# Mutating a minibinder against a bacterial ArsR-type protein

The target was a bacterial HTH arsR-type domain-containing protein.

Target sequence: MSNCSYVVGGIMEDNKLESCNCTIIHKDVVEKVRESIPDEEKLYDLADLFKAFSDSTRIKILCALFQDELCVCDLAALLNMTQSAISHQLRVLKSNRLVKFRRDGKVIYYSLADDHIKHIFNEGFKHIIE

Starting binder sequence: SERVNMALMHFYVFFREVPEALAEAKRIARDPGLSEDEKVRRLRAALAKEFRRRAEENGGDPALLKMARKFAQQ

All structures and outcomes were computed by comparing predicted complexes, and none was measured.

## Trial 1

The binder received Ala7Val and His10Ile in helix 1. Ala7 had no consistent partner, while His10 lay against target Cys63 and Phe66 and hydrogen-bonded to the cysteine's backbone. Where these mutations were made, predicted affinity climbed sharply, and the variant became the running best.

Val7 grazed target Gln67, and Ile10 made only light contacts. Elsewhere, binder Asn5 gained a hydrogen bond to target Asn122, and binder Met6 and Met67 reached target Phe121 and Leu70, respectively. The pair may have let the binder settle more favorably.

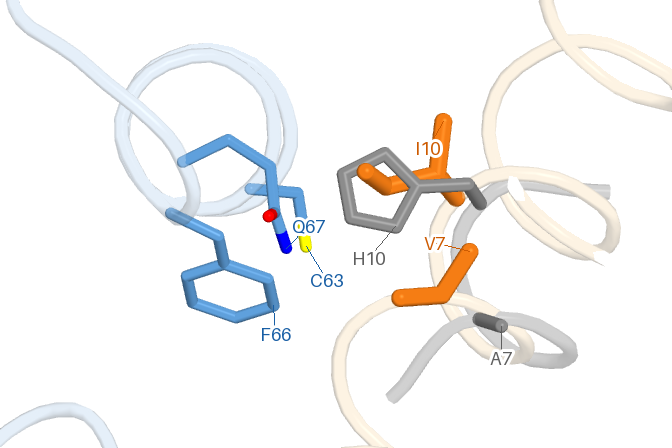
His10Ile and Ala7Val (old side chains gray, new orange) with target Cys63, Phe66 and Gln67 (blue). Dashes in these pictures mark polar contacts in a single prediction; the text follows the consensus of the predictions, so the two can differ.

## Trial 2

Val7Ser, Met9Ala and Phe14Gln altered binder helix 1. Val7 had brushed target Gln67, Met9 had nestled among target Cys63, Phe66, Phe121 and Phe125, and Phe14 had met target Ala64 and Leu79. The predicted outcome was a large loss of binding.

The variant could not be placed reliably on the target. Removing two large hydrophobic side chains probably cost too much buried surface.

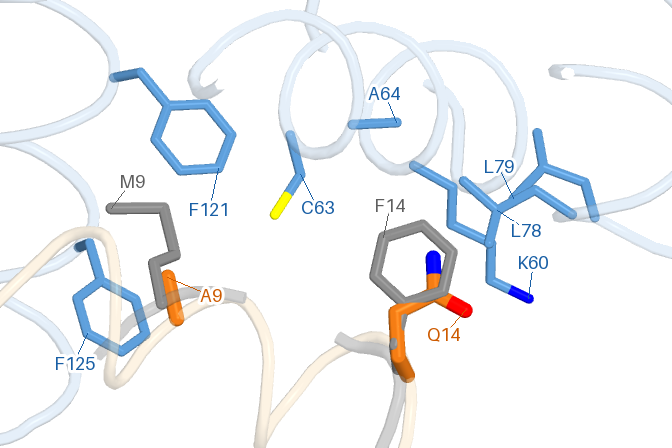
Met9Ala and Phe14Gln with target Cys63, Ala64, Leu79, Phe121 and Phe125.

## Trial 3

Glu2Ser and Leu8Val in binder helix 1 accompanied Arg44Thr in helix 3. Glu2 and Arg44 had hydrogen-bonded to target His119 and Gln67, respectively, and Leu8 had touched target Phe125. This variant was predicted to be a far worse binder than the running best.

No dependable bound arrangement emerged. All three replacements were shorter and may have failed to reach their partners.

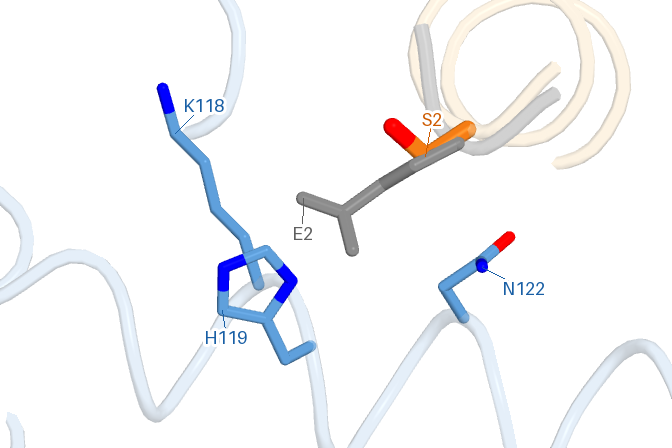
Glu2Ser with target Lys118, His119 and Asn122.

## Trial 4

Ile10Trp and Val13Tyr put aromatic rings on binder helix 1. Ile10 had skimmed target Cys63, Phe66 and Gln67, while Val13 had rested on target Lys60 and Cys63. What the variant did to modelled binding was reduce it.

Trp10 contacted target Cys63, Ala64 and Leu78, and Tyr13 reached target Ile59, Phe121 and Phe125. However, binder Met6, Lys66 and Met67 lost contacts, suggesting that the added bulk disturbed packing elsewhere.

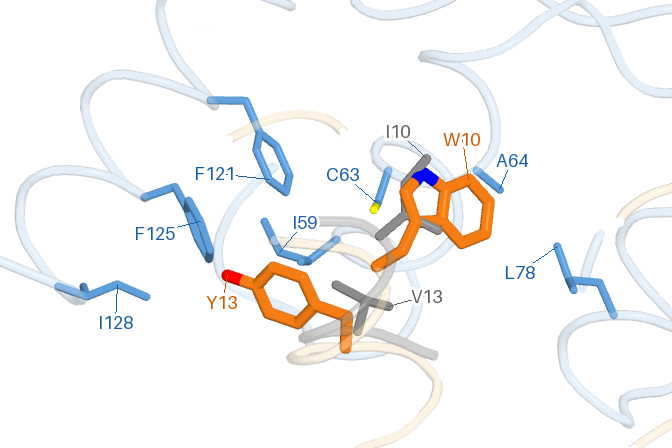
Val13Tyr and Ile10Trp with target Ile59, Cys63, Leu78, Phe121 and Phe125.

## Trial 5

Ala63Gln and Phe71Tyr changed binder helix 4, where Ala63 had touched target Asp74 and Phe71 had touched target Gln67. Where both were made, predicted affinity was roughly preserved, and the running best stayed unchanged.

Gln63 now met target Cys73 and Ala77, Tyr71 kept the same partner, and binder Met6 lost target Phe121. Small gains and losses may have cancelled.

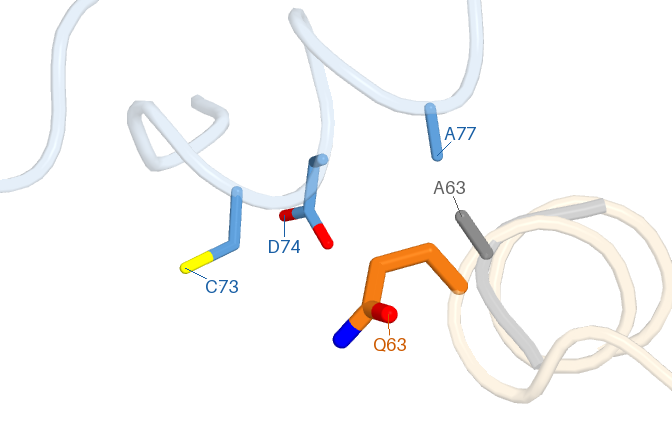
Ala63Gln with target Cys73, Asp74 and Ala77.

## Trial 6

Asp61Ala replaced a binder loop residue that had only grazed target Ala77. The computed outcome was a loss of binding.

Ala61 had no lasting contact, although binder Phe14 and Ala63 gained some, so the contacts did not explain the result. A polar side chain here might help organize the loop leading into helix 4.

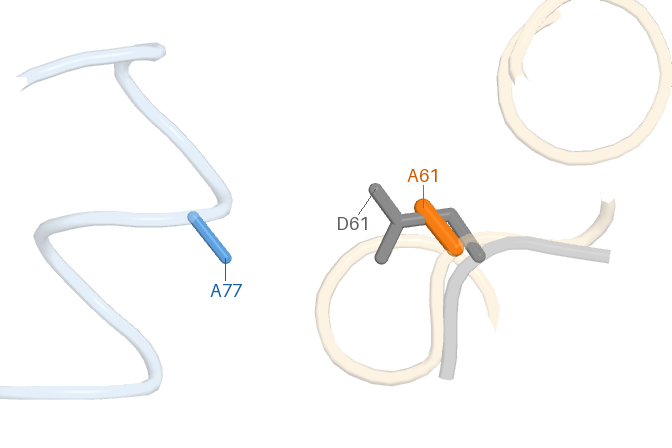
Asp61Ala with target Ala77.

## Trial 7

Met67Leu and Phe71Tyr were combined in binder helix 4. Met67 had lain against target Leu70 and Leu78, and Phe71 against target Gln67. In the prediction, this variant was about as good a binder as the running best, and it was not carried forward.

Both new residues kept those partners. Leucine apparently could supply hydrophobic packing much like methionine's, though its effect was not isolated.

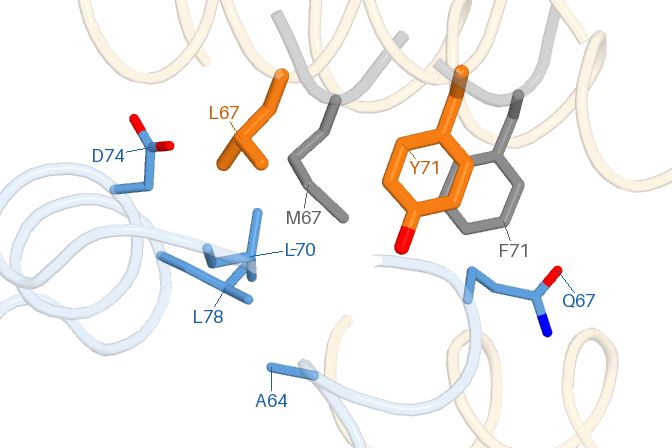
Met67Leu and Phe71Tyr with target Gln67, Leu70 and Leu78.

## Trial 8

Met9Phe, Arg44Gln and Met67Lys altered binder helices 1, 3 and 4. Met9 had occupied the target's phenylalanine cluster, Arg44 had hydrogen-bonded to target Gln67, and Met67 had covered target Leu70 and Leu78. What the variant did to predicted binding was reduce it greatly.

Its position on the target was uncertain. A rigid ring in the cluster, a lost hydrogen bond or a charge against leucines could each have contributed.

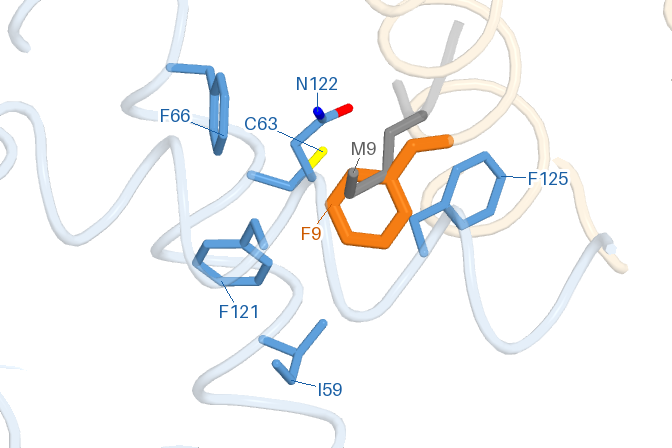
Met9Phe with target Cys63, Phe66, Phe121 and Phe125.

## Trial 9

The binder received Val13Ala in helix 1, Asp61Ser in the loop and Ala63Gln in helix 4. Val13 had contacted target Lys60 and Cys63, Asp61 had brushed target Ala77, and Ala63 had met target Asp74. With these mutations, expected affinity climbed, giving a new running best.

Ala13 retained only target Cys63, while binder Phe14 picked up target Lys60. Ser61 kept the light loop contact, and Gln63 spanned target Asp74 and Ala77. Less bulk at binder position 13 and longer reach at 63 may have improved the fit, but no single mutation could be credited.

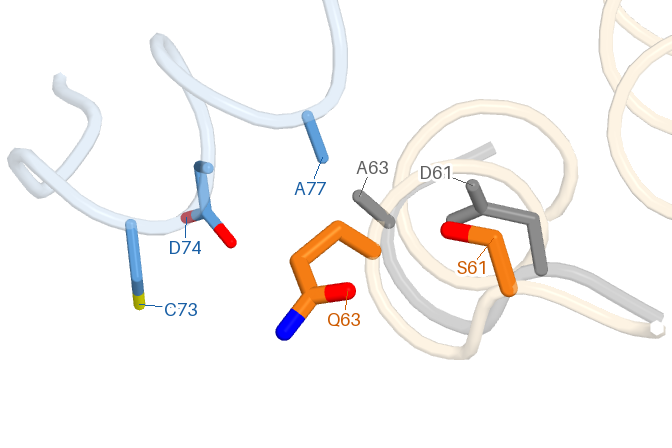
Ala63Gln and Asp61Ser with target Cys73, Asp74 and Ala77.

## Trial 10

Phe71Tyr was made alone in binder helix 4, where the phenylalanine had rested on target Gln67. The predicted outcome was a gain in binding, and this variant became the running best.

Tyr71 kept that contact, while binder Ile10 and Lys70 gained packing against target Cys63 and Asp68, respectively. The hydroxyl may have suited this polar patch, although it showed no hydrogen bond to the target. Trials 5 and 7 had included this mutation without a net gain, so its benefit probably depended on the surrounding sequence.

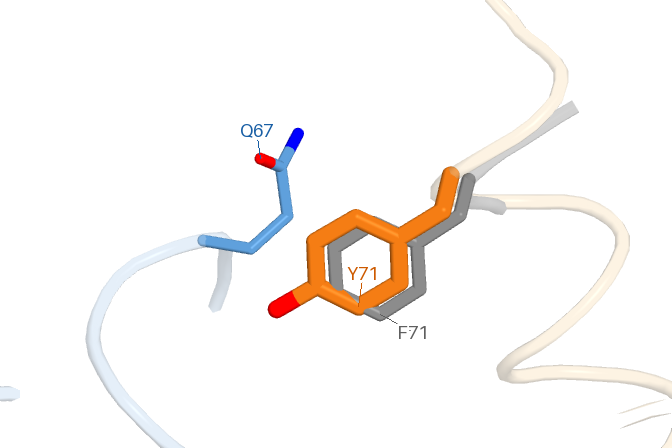
Phe71Tyr with target Gln67.

## Trial 11

Met9Ile in binder helix 1 came with Gln63Phe and Tyr71Met in helix 4. Met9 had touched target Phe66, Phe121 and Phe125, Gln63 had met target Asp74 and Ala77, and Tyr71 had met target Gln67. The variant was modelled as a much worse binder than the running best.

The replacements kept all those partners, but binder Ile10 lost target Cys63 and binder Leu64 lost target Leu78. Differently shaped side chains may have touched the same neighbors while fitting them less well.

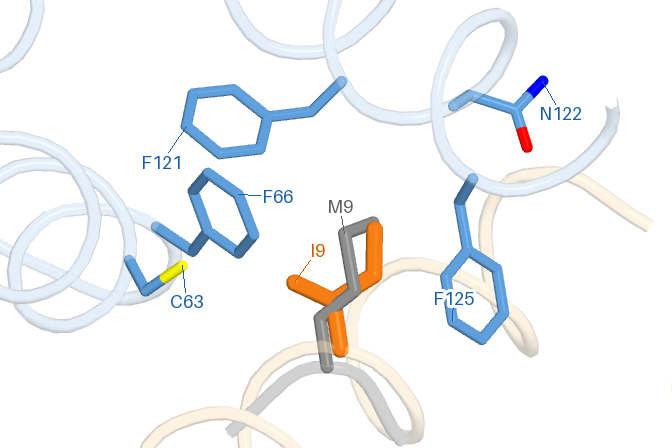
Met9Ile with target Phe66, Phe121 and Phe125.

## Trial 12

Ala13Asn in binder helix 1 accompanied the helix 4 reversions Gln63Ala and Tyr71Phe. Ala13 had contacted target Cys63, Gln63 target Asp74 and Ala77, and Tyr71 target Gln67. What this variant did to computed binding was reduce it sharply.

Asn13 touched target Lys60 instead, Ala63 no longer reached target Ala77, and binder Ile10 lost target Cys63. Undoing Trial 10 probably contributed, and a polar amide may have been poorly suited to binder position 13.

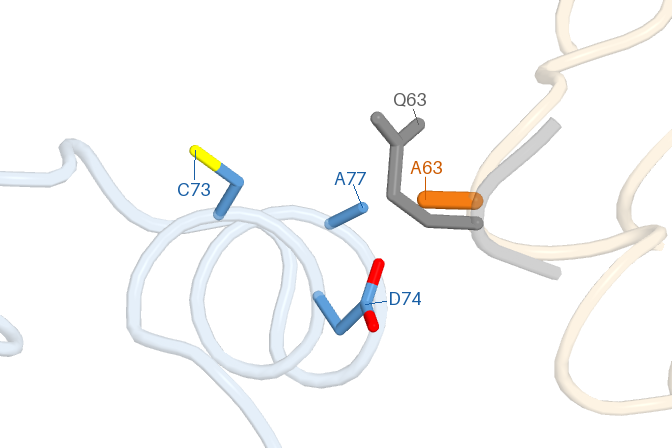
Gln63Ala with target Cys73, Asp74 and Ala77.

## Trial 13

Ala13Val and Gln63Glu changed binder helices 1 and 4. Ala13 had sat against target Cys63, and Gln63 against target Asp74 and Ala77. Where this pair was introduced, predicted affinity fell.

Val13 added target Lys60, and Glu63 kept both partners. Glutamate resembles glutamine in shape but is negatively charged, so repulsion from target Asp74 was a plausible cause. The larger valine could also have mattered.

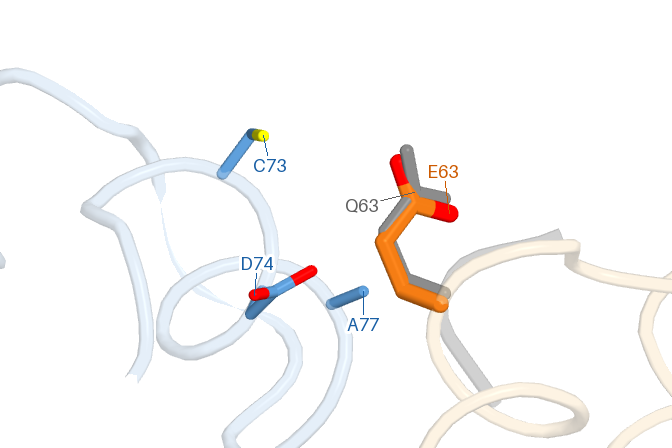
Gln63Glu with target Cys73, Asp74 and Ala77.

## Trial 14

Met6Gln in binder helix 1 was paired with Lys66Gln in helix 4. Met6 had leaned on target Phe66 and Lys118, and Lys66 had formed a salt bridge with target Asp74. The modelled outcome was a large loss of binding.

No reliable complex was obtained. Glutamine is neither strongly hydrophobic nor charged, so it probably replaced both residues poorly.

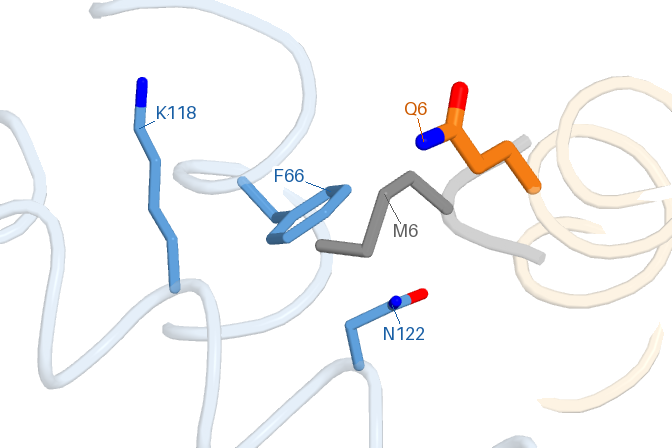
Met6Gln with target Phe66, Lys118 and Asn122.

## Trial 15

Phe14Asn replaced the ring on binder helix 1 that had sat among target Lys60, Ala64, Leu78 and Leu79. The variant was predicted to be a far worse binder than the running best.

This mutation alone left the binder without a well-defined placement. A small polar side chain presumably could not fill the largely hydrophobic site.

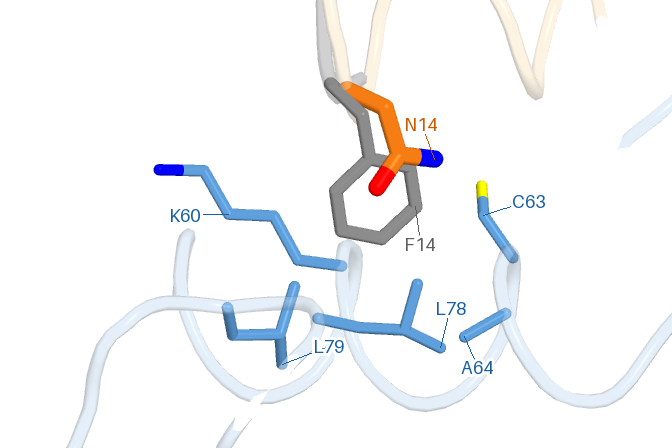
Phe14Asn with target Lys60, Ala64, Leu78 and Leu79.

## Trial 16

Phe14Tyr added a hydroxyl to the same binder ring, which had contacted target Lys60, Ala64, Leu78 and Leu79. What it did to predicted binding, relative to the running best, was reduce it.

Tyr14 kept those contacts and hydrogen-bonded to the backbone of target Lys60. That bond may not have repaid the cost of moving a hydroxyl from water into hydrophobic surroundings.

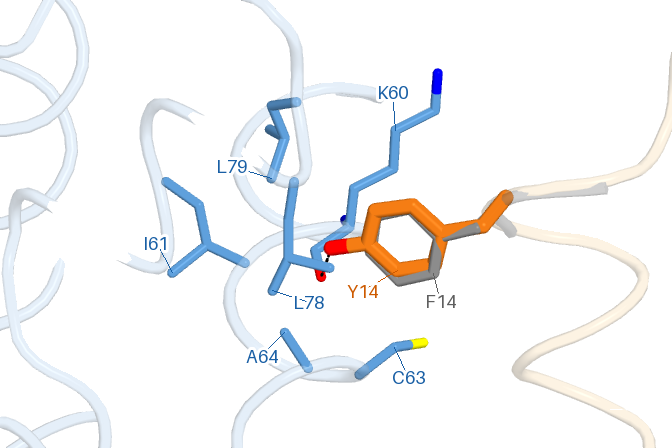
Phe14Tyr with target Lys60, Ala64, Leu78 and Leu79.

## The overall best design

The Trial 10 design was best, with far better predicted binding than the start. It carried Ala7Val, His10Ile, Val13Ala, Asp61Ser, Ala63Gln and Phe71Tyr.

Final binder sequence: SERVNMVLMIFYAFFREVPEALAEAKRIARDPGLSEDEKVRRLRAALAKEFRRRAEENGGSPQLLKMARKYAQQ

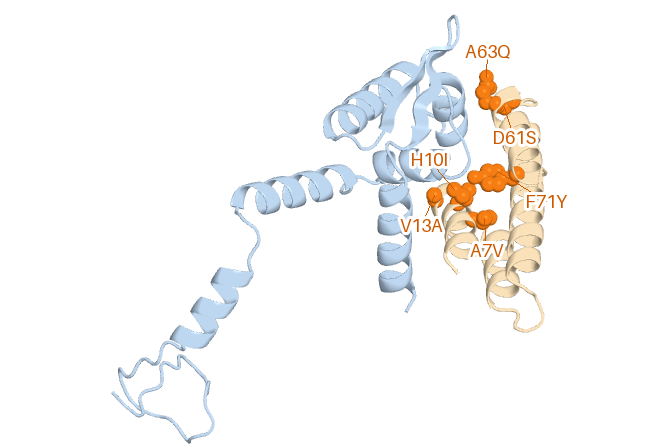
The final complex, with the target pale blue, the binder pale orange and the mutated side chains as orange spheres.

## What this target wanted from a binder

The predictions favored a hydrophobic face on binder helix 1. The clearest preference was for Phe14 beside target Ala64, Leu78 and Leu79, where even tyrosine fared worse. Binder Met6 and Met9 covered the target's phenylalanine cluster, and every variant replacing either fared far worse, although all carried other mutations. Modest nonpolar residues, Ile10 and Ala13, completed this face.

Along binder helix 4, the favored design had neutral Gln63 near target Asp74, hydrophobic Met67 against target Leu70 and Leu78, and Tyr71 against target Gln67. Binder Lys66 and Lys70 formed salt bridges with target Asp74 and Asp68, while binder Glu2, Asn5 and Arg44 supplied hydrogen bonds, though none of these five was tested alone.

The predictions argued against polar groups at binder position 14 and alanine at loop position 61. Less directly, they disfavored paired large rings at 10 and 13, negative charge beside target Asp74, and shortening the side chains that reached across to make hydrogen bonds.